Substitutions in a nanobody against a DUF7659 family protein

Target, a DUF7659 family protein from Staphylococcus epidermidis: MEKTIAEMKERHREEINNLPMAFAFNNKQLQEGLEKLSASKDEVVGIGAGGFMKKEDVHLLNDTLLRHEKELKLLKNN

Starting nanobody: QVQLVETGGGLVQAGGSLRLSCAASGRSISLFHMAWFRQAPGTEREFVALILFNGKTHYADSVKGRFVISRDNDKNMAYLQMNSLKSEDTAIYYCGAVRLNVGPYKTPDESMSYWGQGTQVTVSS

The site centred on target residues V45 to F52, a glycine-rich stretch of strand and loop. Around it lay a loop bearing F23 and F25 and helical surfaces bearing I16, V58, L61 and L65. The nanobody engaged it mainly through two binding loops, CDR2 and CDR3. Numbering is sequential along each chain, not by an antibody scheme.

All structures and outcomes here were predicted computationally, and none was tested by experiment. Each candidate was made from, and compared with, the best design so far, called the incumbent.

1. N54→W + V102→I seemed to help predicted binding, and this candidate became the incumbent. In CDR2, asparagine had touched only target I16, whereas tryptophan also reached R13, M21 and F23 and hydrogen-bonded to N17. In CDR3, isoleucine kept valine's contacts with target V45 and V58. The broad indole ring plausibly outweighed a lost hydrogen bond from binder H33, although neither substitution was tested alone.

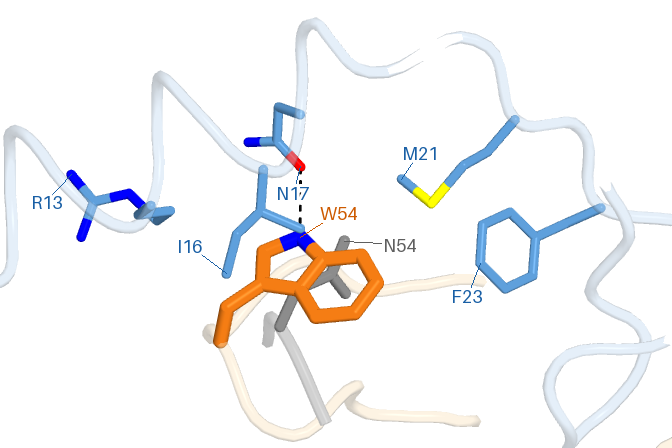
N54→W is shown with the old side chain gray, the new one orange, and target R13, I16, N17, M21 and F23 blue. Each close-up shows one of several predicted models, with close polar atoms joined by dashes; the text goes by what most predictions agree on, which may be fewer bonds.

2. F53→W + N101→E had an unfavorable predicted effect on binding. The larger CDR2 ring met the same target residues, I16 and L65, while glutamate in CDR3, like asparagine, only grazed target G46 to G48. The contacts did not explain the decline.

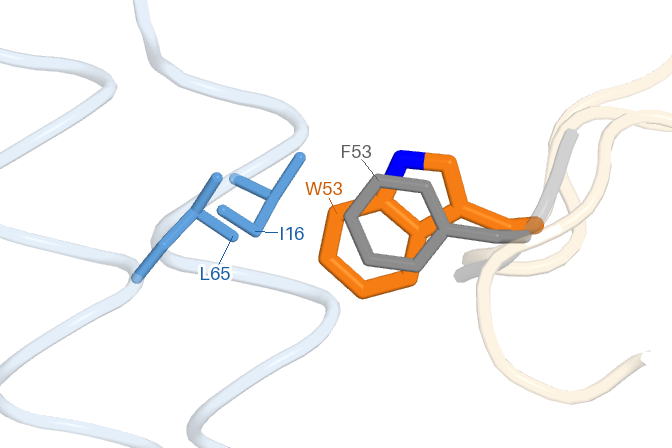
F53→W is shown beside target I16 and L65.

3. In the F53→Y + Y105→D candidate, the modelled hold on the target was much weaker, and the nanobody could not be placed reliably. In the incumbent's CDR3, Y105 lay against target G50 and F52 and hydrogen-bonded to the A24 backbone. A short, charged aspartate probably suited that surface poorly, though the hydroxyl added at position 53 may have contributed.

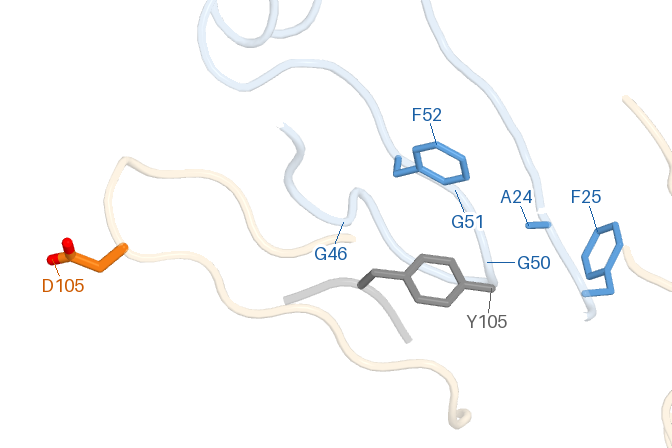
Y105→D is overlaid on the incumbent's pose near target A24, G50 and F52.

4. N101→W + P108→Y appeared to hurt predicted binding severely. Tryptophan remained peripheral. In CDR3, proline had rested against target F25, A49 and G50; tyrosine kept only F25, adding a hydrogen bond to its backbone. Binder K106 also lost its backbone bond to target G50, suggesting that added bulk shifted the loop.

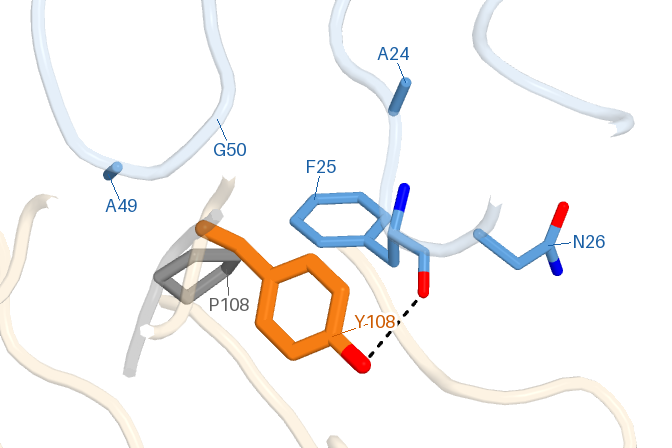
P108→Y is shown with target F25, A49 and G50.

5. The computed effect of N101→D + S111→I was strongly unfavorable. D101 gained a backbone hydrogen bond to target G48, but isoleucine, lacking a hydroxyl, replaced the CDR3 serine's bond to the target A49 backbone with simple packing. That exchange may have been costly, as may losses at binder F53, K106 and P108.

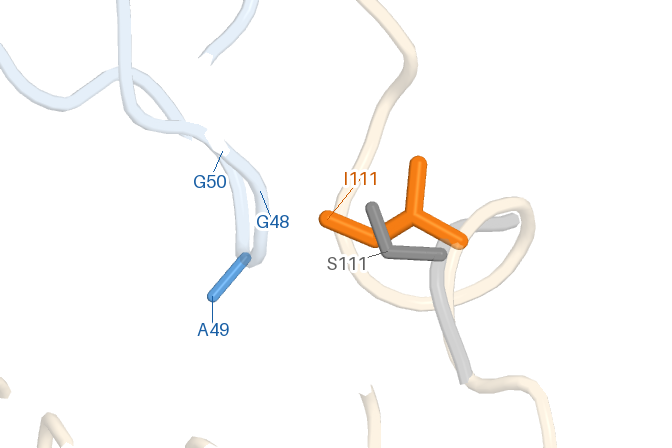
S111→I is shown beside target G48, A49 and G50.

6. With L100→G + N101→H, the predicted hold was weaker. Glycine removed the CDR3 leucine's packing against target I47 and L61, and histidine made little contact in return. Uncovering that hydrophobic patch was a likely cause.

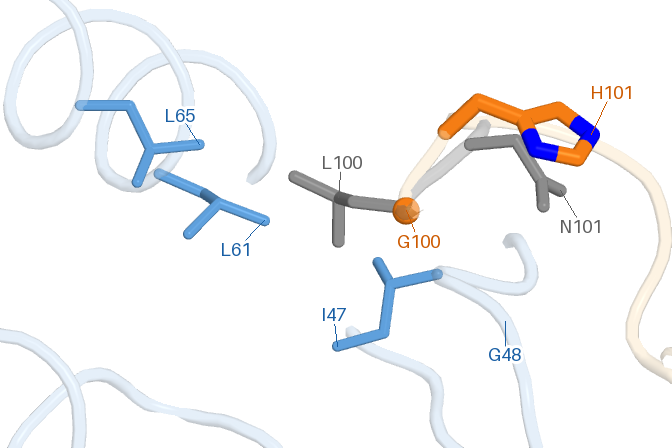
L100→G + N101→H is shown near target I47, G48, L61 and L65.

7. K56→Y + V98→L seemed to harm modelled binding greatly. Both positions had been marginal, and both gained contact: tyrosine in CDR2 with target N17, and leucine in CDR3 with target G48 and A49. Crowding was possible, but the contacts gave no clear explanation.

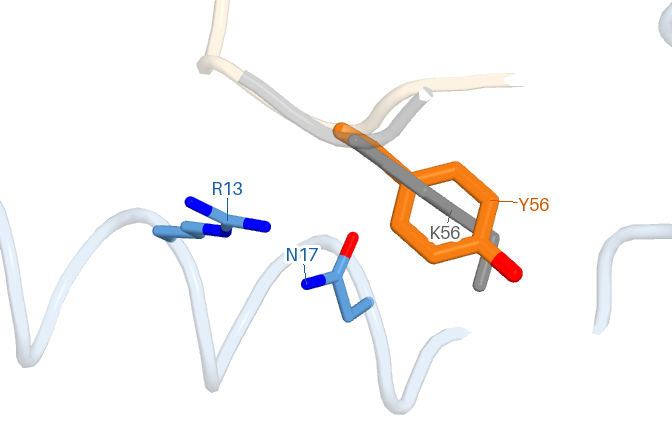
K56→Y is shown with target R13 and N17.

8. P104→R + Y105→A had a strongly unfavorable predicted effect. Arginine, like proline, merely brushed target G46, while alanine gave up tyrosine's contacts with target A24, G50 and F52. Together with candidate 3, this suggested that binder Y105 was an anchor.

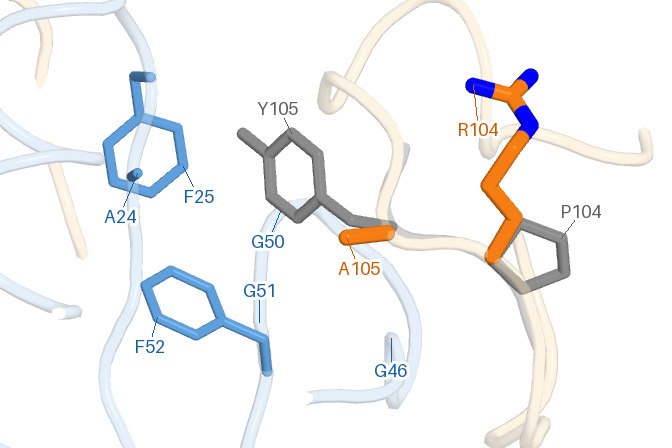
P104→R + Y105→A is shown near target A24, G46, G50 and F52.

9. In the K56→N + N101→R + P108→S candidate, the predicted hold was stronger, and all three substitutions were carried forward. Lysine had scarcely reached target N17, whereas asparagine, whose amide both donates and accepts hydrogen bonds, bonded to R13 and N17. Arginine stayed peripheral, and serine kept target F25 and A49 but not G50. The new polar contacts may have outweighed losses elsewhere, including binder K106's backbone bond.

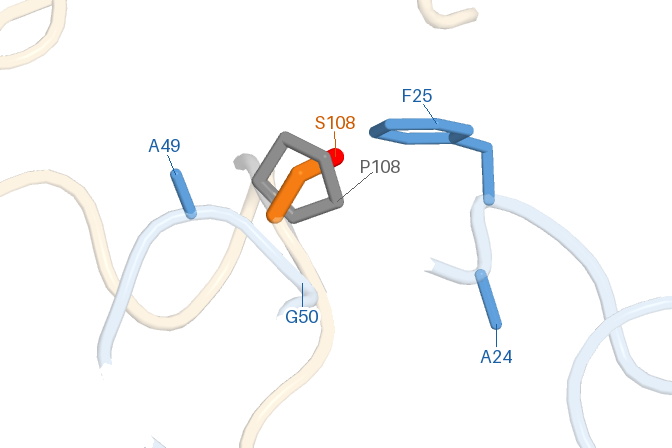
P108→S is shown beside target F25, A49 and G50.

10. H58→I + R101→S appeared to damage predicted binding badly. Isoleucine in CDR2 still touched target F23 and F25, and serine gained a backbone bond to target G48, so lost contacts were not the explanation. Histidine's flat ring may have fitted the phenylalanines better than a branched chain did.

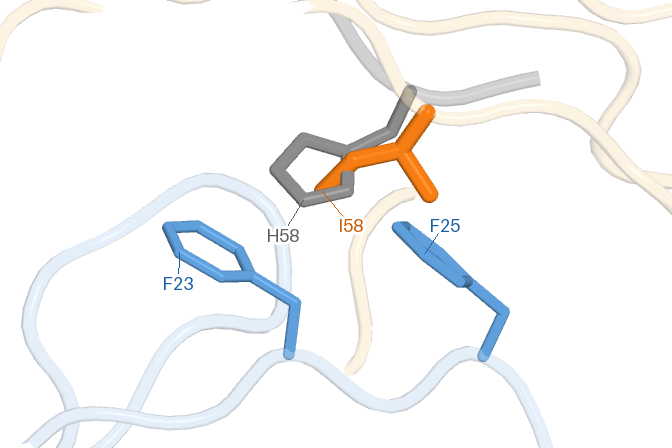
H58→I is shown with target F23 and F25.

11. The modelled effect of G103→L + P104→I was strongly unfavorable, and no dependable arrangement of the complex emerged. In the incumbent's CDR3, G103 bonded backbone to backbone with target G46, which P104 only skimmed. Glycine permits unusual backbone angles and proline restricts them, so replacing both probably disturbed the loop's shape.

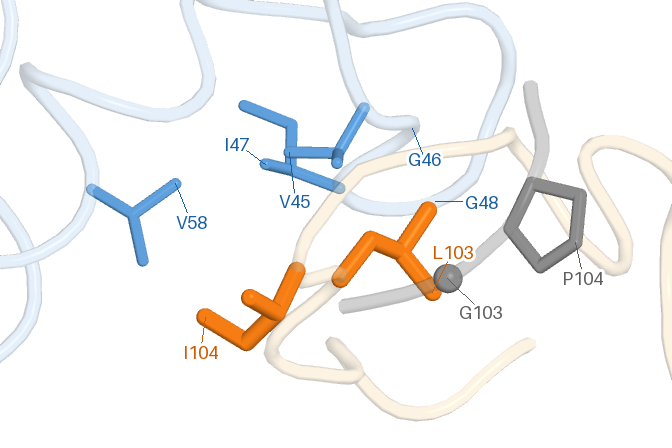
G103→L + P104→I is overlaid on the incumbent's pose near target V45 to G48.

12. With H33→F + S108→A, the computed hold was stronger, giving a new incumbent. In CDR1, histidine had touched target A49, and phenylalanine covered G48 as well. Alanine retained serine's contacts with target F25 and A49. Both substitutions removed polar groups, which plausibly suited this nonpolar surface.

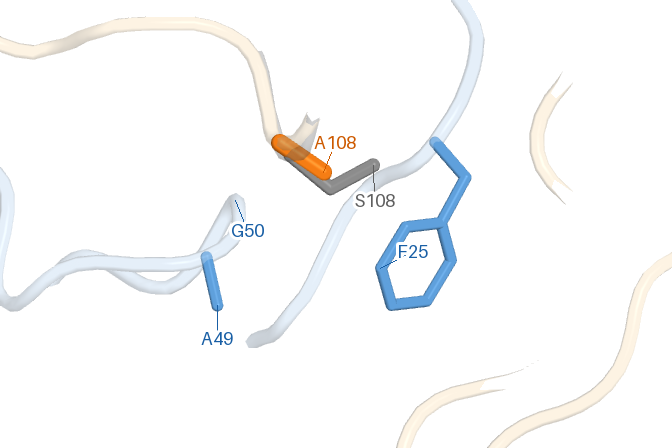
S108→A is shown beside target F25, A49 and G50.

13. F33→W + L100→F seemed to hurt predicted binding. Tryptophan added target F23 and I47, and phenylalanine reached beyond target L61 to I47 and L65. However, binder F53, V98 and S111 lost packing, so the larger rings may have displaced their neighbours.

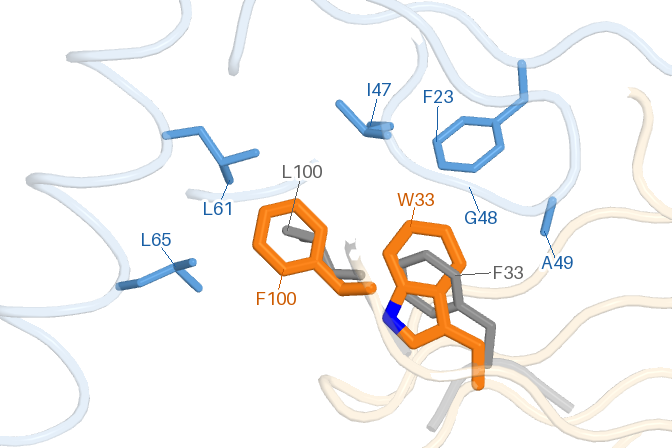
F33→W + L100→F is shown among target F23, I47, A49, L61 and L65.

14. F53→Y + S111→G was unfavorable for predicted binding. Tyrosine largely withdrew from target L65, and glycine lost serine's contact with target G48 and its bond to the A49 backbone. As in candidate 5, the serine hydroxyl appeared useful, although its effect was not isolated.

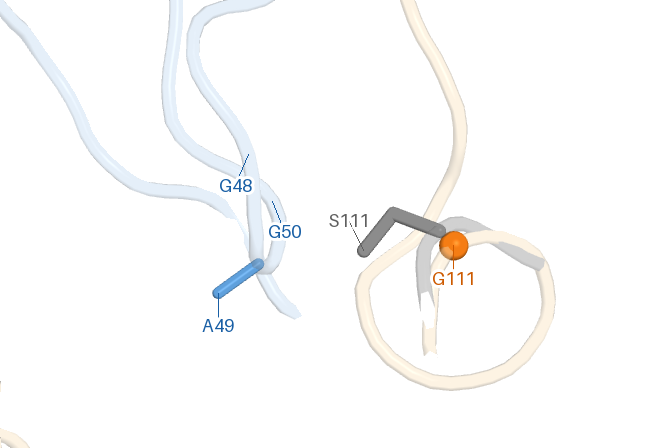
S111→G is shown with target G48, A49 and G50.

15. In the L50→I + L52→Y candidate, the modelled hold was weaker. In CDR2, L50 had spanned target F23, F25 and A49, but isoleucine reached only F25. Tyrosine kept L52's contact with target F23. Branching nearer the backbone may have made position 50 a poorer fit.

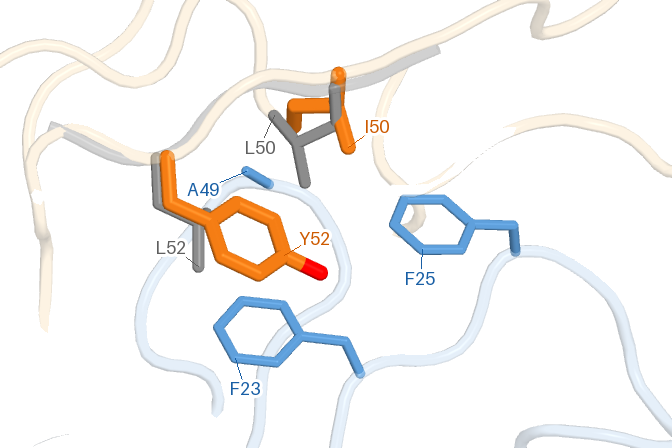
L50→I + L52→Y is shown beside target F23, F25 and A49.

16. L52→I + R101→L + I102→Q appeared to impair predicted binding. Position 52 still met target F23, but position 101 lost a backbone bond to target I47 present in the incumbent. Glutamine traded isoleucine's packing against target V45, I47 and V58 for a hydrogen bond to N62, probably a poor exchange on a hydrophobic patch.

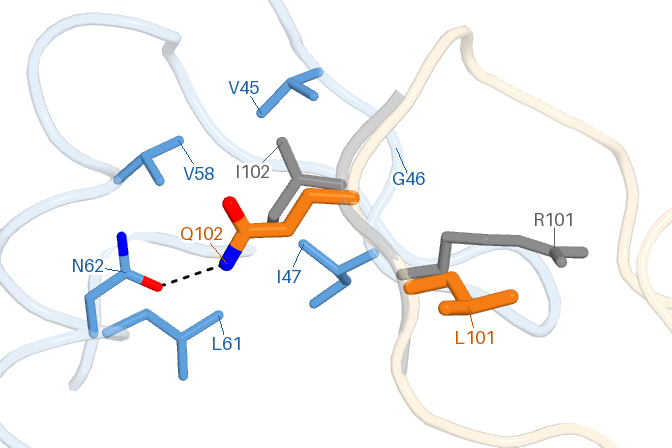
R101→L + I102→Q is shown near target V45, I47, V58 and N62.

The best design was candidate 12, predicted to bind far better than the start, with a confidently modelled interface. It carried H33→F + N54→W + K56→N + N101→R + V102→I + P108→A.

Final nanobody: QVQLVETGGGLVQAGGSLRLSCAASGRSISLFFMAWFRQAPGTEREFVALILFWGNTHYADSVKGRFVISRDNDKNMAYLQMNSLKSEDTAIYYCGAVRLRIGPYKTADESMSYWGQGTQVTVSS

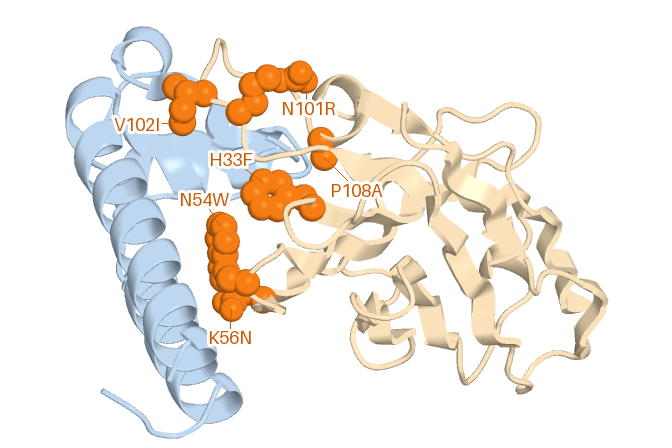
The final complex is shown with the target pale blue, the nanobody pale orange, and side chains differing from the start as orange spheres.

Because substitutions were always combined, preferences at single positions remained inferences. The predictions favored a CDR3 that bonded to the target's central backbone through the main chain of R101 and G103 and the hydroxyl of S111. Around these bonds they favored aliphatic binder residues at 100 and 102, aromatic rings at 33 and 105, and a small residue at 108. Binder F47, L50, L52 and H58 covered target F23 and F25, while a broad ring at 54 and a short amide at 56 engaged target R13 and N17.

The predictions argued against removing binder Y105 or the S111 hydroxyl, replacing the G103 and P104 pair, making position 102 polar, or enlarging residues that already fitted. Additional contacts alone did not reliably improve predicted binding.